# Shaping a nanobody against dihydroneopterin aldolase

The target is dihydroneopterin aldolase from Nocardioides, an enzyme of folate biosynthesis. The site spans loops, strands and a helical stretch, mixing acidic and hydrophobic side chains.

Target sequence: MSDELTIAGIEAFGHHGVFDFERREGQVFIIDLTLGLDTAPAAASDDLRDTVDYGSLVAKVKTAVETDPVDLIERLADRLANVALGDDRVEWARVTVHKPDAPIDATFRDVALTITRNKRTDS

Starting nanobody: QVQLVESGGGLVQAGGSLRLSCAASGFTFTNYPKHWYRQAPGKEREWVAAIGRNERYTHYADSVKGRFTISRDNAKNTVYLQMNSLKPEDTAVYYCNVYIFLSIFSGESYWGQGTQVTVSS

Co-folded model of the target and the binder:
């Protein structure tokens, strides 16, 4: 059973999308992360070396949204999950990509995709 | 049917302020992000600012960050551009823009007539 660290509402401006205007003009994306980890070592040691540096992680997530545009939020979400899984303490990552300005002419609050990725187990 | 009408331009000295307005009609205003663009004589039209469907989400060209503020009033179907600390290089015709979605894969940009902003040194 994993403990969970949640970082919600990371705002970043990116140019992901299939439409020309999305690539040219960009839009906001909102990222939520939930990290599965074991907090017992950090709780015992009170040592920063035993926990996830979530400040650095937020910066990496922002950069990943701001660069290298892709067509689909599925691909963006997968990229962001891999960023989160880059920390050895993270056992799995749940990523939500919000695209509130998705090009849809209707009344809605949000378009969001949530994925979960586990750390690979090599054998 | 889609109509965008800009106003509030004028002549101002460097360091001054102006507030541009864009009155919109002919579409469901609240469903669309809005943009300001500008075009100086002899130059290509350049993007200035964007506001999302949620007015909290704004973005600016680097050349205007910290000086310009985009906002919207959904009750009045109006987008604003507050321009402070104006510089001579801000001299341009300013255009309001919306991209109207026609289908899942297509749409069309609509532009207002523009409003002239002239910043003297």
């Amino acid at each position: 059973m994993s403990d969970e660290l949640t970082i919600a509402g990371i705002e970043a401006f990116g140019h992901h999308g299939v439409f020309d205007f999305e690539r040219r003009e960009g839009q906001v994306f909102i990222i939520d992360l939930t990290l599965g980890l074991d907090t017992a070592p950090a709780a015992a040691s009170d040592d920063l070396r035993d926990t996830v540096d979530y400040g650095s992680l937020v910066a990496k997530v922002k950069t990943a949204v701001e660069t290298d545009p892709v067509d689909l939020i599925e691909r963006l979400a997968d990229r962001l999950a891999n960023v989160a899984l880059g920390d050895d303490r993270v056992e799995w990552a749940r990523v939500t990509v919000h695209k509130p300005d998705a090009p849809i002419d209707a009344t809605f609050r949000d378009v969001a995709l949530t994925i979960t990725r586990n750390k690979r187990t090599d054998s | 049917q889609v109509q965008l009408v800009e106003s509030g331009g004028g002549l101002v000295q460097a360091g001054g302020s102006l507030r541009l307005s864009c009155a919109a009609s002919g579409f469901t205003f609240t469903n669309y992000p809005k943009h300001w663009y500008r075009q100086a004589p002899g130059k290509e039209r350049e993007w200035v600012a964007a506001i999302g469907r949620n007015e909290r989400y704004t973005h600016y060209a680097d050349s205007v960050k910290g000086r310009f503020t985009i906002s919207r009033d959904n009750a009045k179907n109006t987008v604003y551009l507050q321009m402070n600390s104006l510089k001579p290089e801000d001299t341009a015709v300013y255009y309001c823009n919306v991209y109207i979605f026609l289908s899942i894969f297509s749409g069309e940009s609509y532009w207002g007539q523009g409003t002239q902003v002239t910043v003297s040194s």

Initially, the nanobody's CDR1 loop meets target E25, D101 and D105, CDR2 reaches from target E11 to F108, and CDR3 rests on target F21 and P103 through D105. Each variant applies swaps to the working design, the best nanobody so far. All structures and binding outcomes are predictions from modeling, not measurements.

## R53Y and Y57H

Q: What do R53Y and Y57H in CDR2 do?

A: They are predicted to destabilize the complex severely. R53 hydrogen-bonds to the target backbone at I104, A106 and F108, while Y57 lies against target E11, V28, I30 and P100. The variant cannot be placed reliably, and neither swap can be singled out.

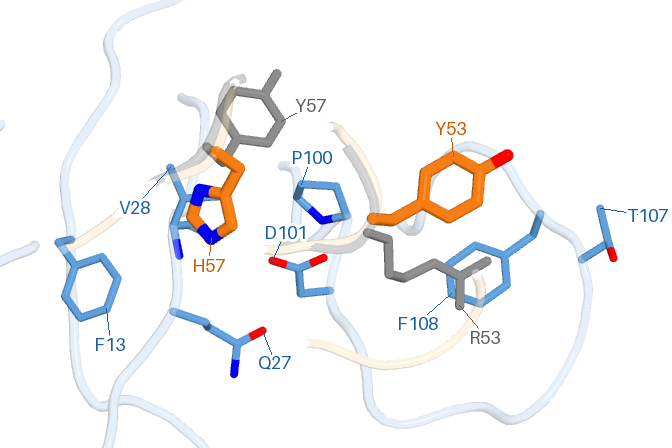
R53Y and Y57H overlaid on the earlier pose near target V28, D101 and F108, with old side chains gray, new ones orange and target residues blue. The close-ups each come from a single predicted structure, whose polar contacts are dashed; the discussion ignores those that don't recur across predictions.

## S106L

Q: How does S106L in CDR3 fare?

A: Predicted binding is essentially unchanged. Serine only grazes target F19, and leucine finds no lasting contact, so S106 stays.

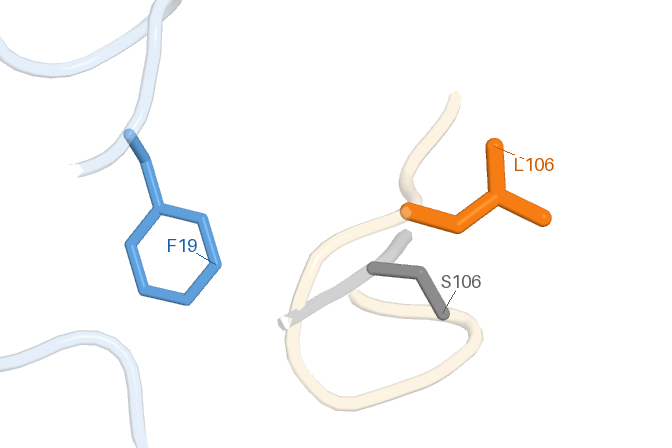
S106L near target F19.

## Y32N and F105G

Q: What follows from Y32N in CDR1 with F105G in CDR3?

A: The pair is predicted to diminish binding sharply. Y32 touches and hydrogen-bonds to target D105, whereas F105 merely brushes target F19. No dependable arrangement emerges, although lost aromatic surface or a floppier CDR3 could be responsible.

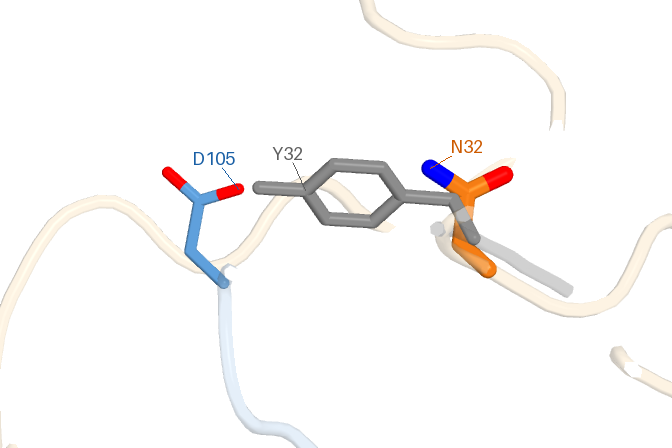
Y32N near target D105.

## Y32I and H35L

Q: What happens with Y32I and H35L in CDR1?

A: A large destabilization is predicted. Neither new side chain can supply the original hydrogen bonds, from Y32 to target D105 and from H35 to target E25. That may be the cause, but the variant has no trustworthy structure.

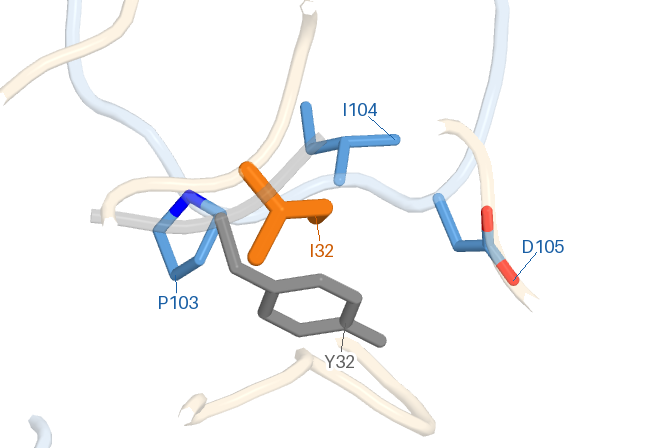
Y32I near target P103, I104 and D105.

## I104F

Q: What is the effect of I104F in CDR3?

A: The complex is predicted to be about as stable as before. Isoleucine has no consistent target partner, and the larger phenylalanine only skims target F19. The starting sequence remains the working design.

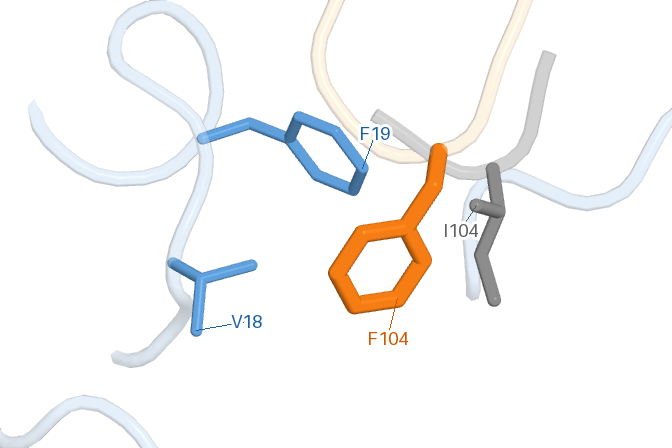
Nanobody I104F near target V18 and F19.

## Y32N and R53M

Q: How do Y32N and R53M fare together?

A: They are predicted to diminish binding greatly. Methionine cannot reproduce arginine's side-chain hydrogen bonds to the target backbone, and asparagine may fall short of target D105. Without a reliable placement, both explanations are tentative.

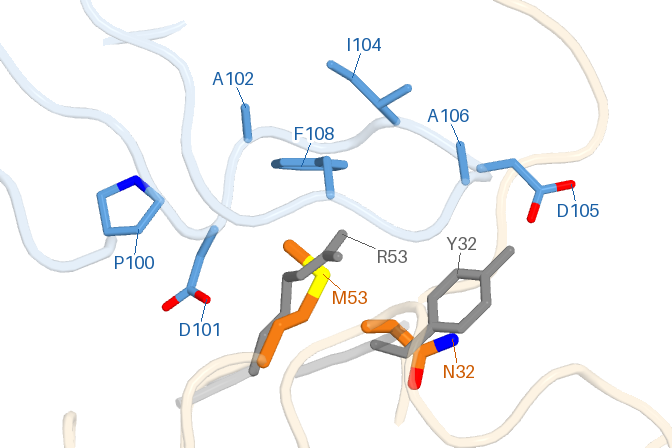
R53M and Y32N near target D101, D105 and F108.

## G107Y

Q: What does G107Y in CDR3 do?

A: It is predicted to boost binding and joins the working design. Glycine has no persistent contact, while tyrosine nestles against target F19 and F21 and hydrogen-bonds to target D20. These gains apparently outweigh R53's lost bonds to the target backbone at I104 and A106. Nanobody N31 also shifts its hydrogen bond from target D105 to T107.

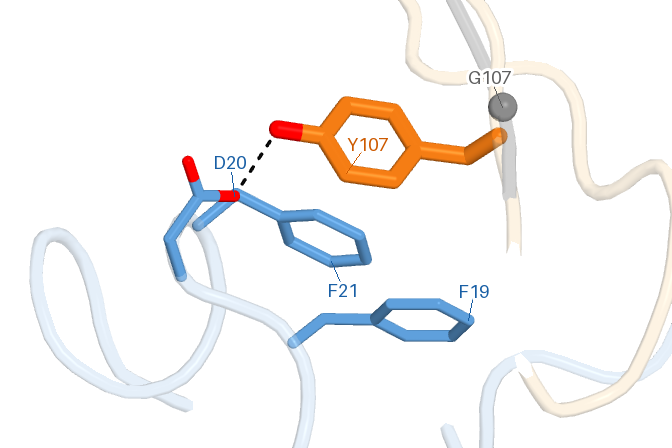
G107Y near target F19, D20 and F21.

## H35R and F101P

Q: What comes of H35R in CDR1 with F101P in CDR3?

A: Together they are predicted to stabilize the complex, and both are kept. Arginine turns histidine's hydrogen bond with target E25 into a salt bridge. Proline gives up target F21 but still meets target P103, I104 and D105. Nanobody R53 also gains a salt bridge to target D101. Better charge pairing plausibly helps, though neither swap is tested alone.

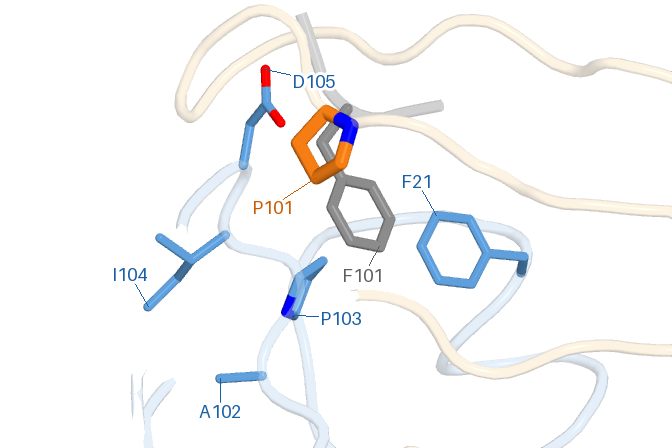
F101P near target F21, P103, I104 and D105.

## R53Y and F105P

Q: How does the working design respond to R53Y with F105P?

A: Binding is predicted to diminish steeply. Tyrosine keeps hydrogen bonds to the target backbone at F108 and R109, but loses those to target P100 and D101, along with the salt bridge. Nanobody position 105 is peripheral before and after, making arginine's loss the likelier cause, though proline could also contribute.

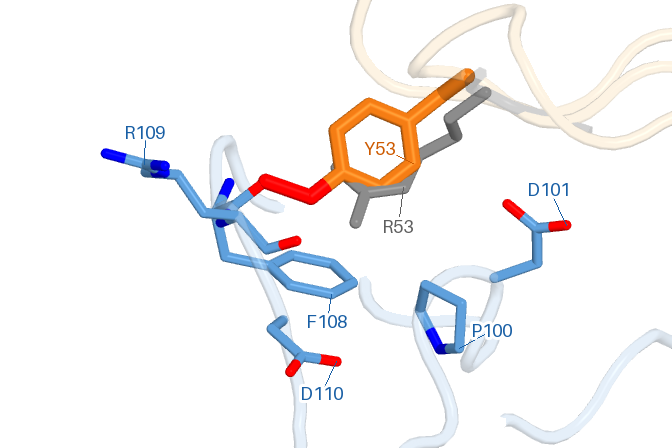
R53Y near target P100, D101, F108 and R109.

## K34L and Y99H

Q: What results from K34L in CDR1 and Y99H in CDR3?

A: This variant is predicted to boost binding and becomes the working design. Neither residue at position 34 steadily engages the target. Histidine preserves tyrosine's contact with target F21 and hydrogen bond to target E25, but drops the bond to target R24. Nanobody Y107 adds packing against target D20. These contacts do not clearly explain the gain.

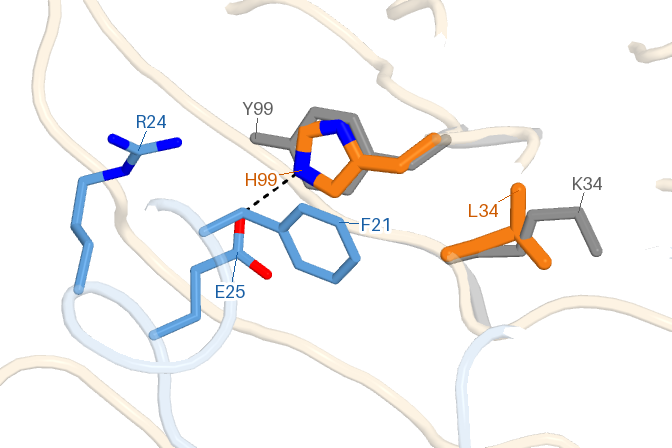
Y99H and K34L with target F21, R24 and E25.

## Y32F and P101I

Q: What do Y32F and P101I do together?

A: The swaps are predicted to destabilize the complex. Phenylalanine spreads over target P103 through D105 but lacks the hydroxyl to bond with D105. Isoleucine trades target I104 for F19 and adds a backbone hydrogen bond with target P103. The lost polar contacts, including nanobody R53's salt bridge, may outweigh these additions.

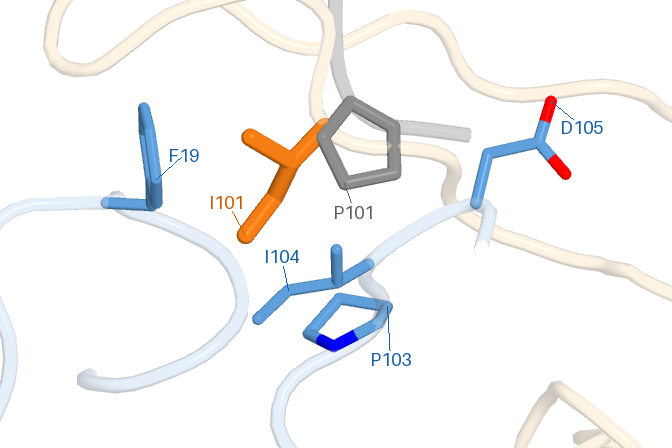
P101I near target F19, P103 and I104.

## P101L and I104V

Q: How do P101L and I104V in CDR3 fare?

A: Diminished binding is predicted. Leucine likewise exchanges target I104 for F19, while valine remains at the fringe, near target F19. Proline's compact, rigid ring may suit this loop better, but its role is not isolated.

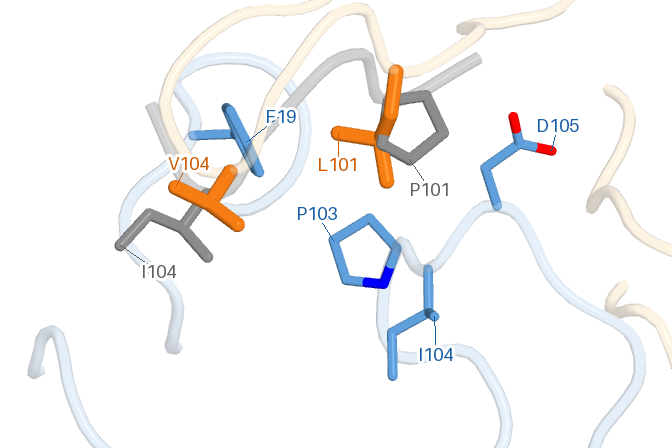
Nanobody P101L and I104V near target F19, P103 and I104.

## R53Q and Y107F

Q: What happens when R53Q accompanies Y107F?

A: The combination is predicted to destabilize the complex greatly. Glutamine retains only the bond from its own backbone to target D101. Phenylalanine still covers target F19, D20 and F21, but loses the D20 hydrogen bond. Either loss could contribute.

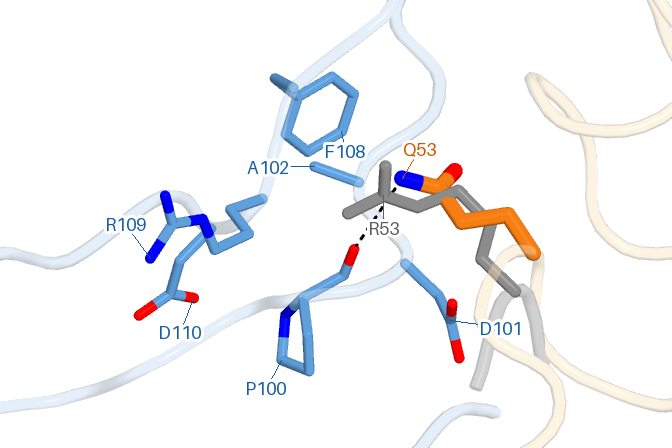
R53Q near target P100, D101, F108 and R109.

## R53W

Q: What does R53W do alone?

A: It is predicted to diminish binding drastically. Tryptophan keeps hydrogen bonds with target P100 and D101, but forfeits the salt bridge and the bonds to the target backbone at F108 and R109. Its packing against target D101 and R109 seems a poor substitute for arginine's charge and hydrogen-bond donors.

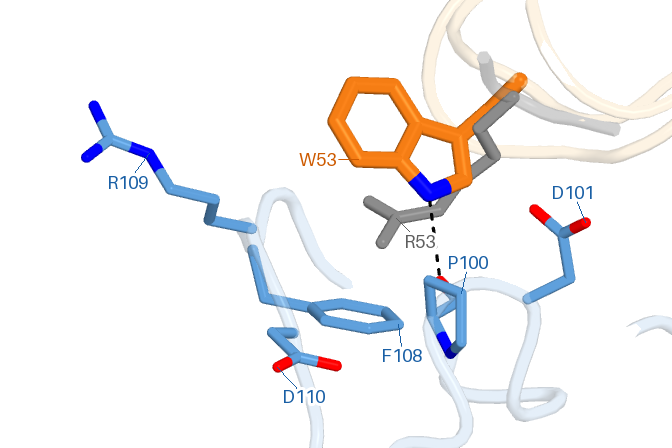
R53W near target P100, D101, F108 and R109.

## T58K

Q: What is the effect of T58K in CDR2?

A: Predicted binding holds about level. Both side chains hardly reach target F13, and the added charge finds no partner, so T58 stays.

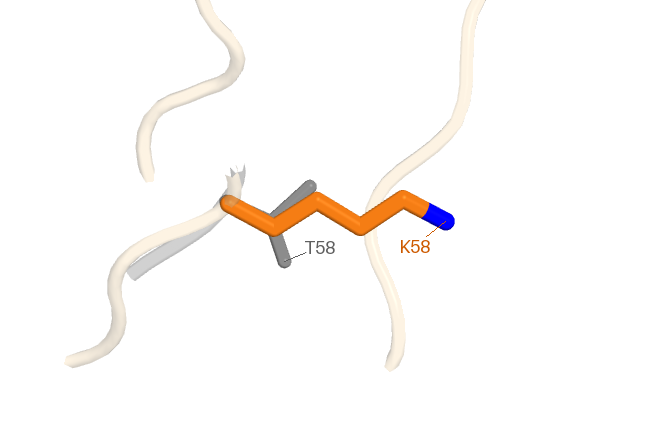
T58K, with no target residue close enough to draw.

## Y107R

Q: How does Y107R in CDR3 fare?

A: This swap is predicted to destabilize the complex. Arginine maintains contact with target F19 and F21 and forms a salt bridge with target D20, but sits near the positive target R24. Repulsion and the missing aromatic ring may cost more than the bridge provides.

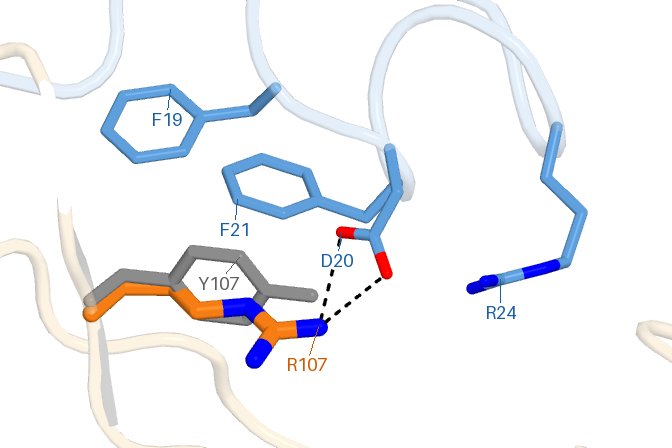
Y107R near target F19, D20, F21 and R24.

## The final design

The best design carries K34L, H35R, Y99H, F101P and G107Y, which together are predicted to boost binding greatly over the start. Its interface is modeled with confidence.

Final nanobody: QVQLVESGGGLVQAGGSLRLSCAASGFTFTNYPLRWYRQAPGKEREWVAAIGRNERYTHYADSVKGRFTISRDNAKNTVYLQMNSLKPEDTAVYYCNVHIPLSIFSYESYWGQGTQVTVSS

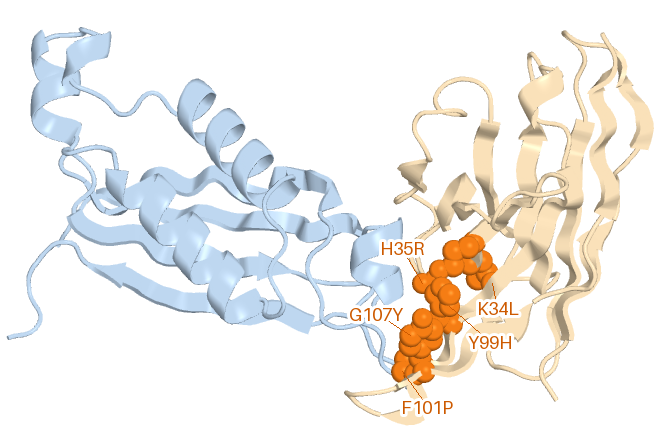
The final complex, with the target pale blue, the nanobody pale orange and side chains that differ from the start as orange spheres.

## What this target wants

The predictions favor arginine at nanobody position 53, pairing with target D101 and bonding to the nearby backbone, and tyrosine at 107, covering target F19 and F21 while bonding to target D20. Single swaps support both choices.

Paired swaps suggest, less directly, that the nanobody benefits from R35 and H99 facing target E25, Y32 bonding to target D105, and P101 against target P103 and I104. L34 accompanies them with no clear role. Nanobody Y37, Y57 and H59 also line the interface, though none is tested alone.

The predictions argue against replacing R53 with neutral residues, removing hydrogen-bond donors that face the target's acids, and placing positive charge at nanobody position 107, beside target R24. The single swaps at peripheral nanobody positions 58, 104 and 106 offer little.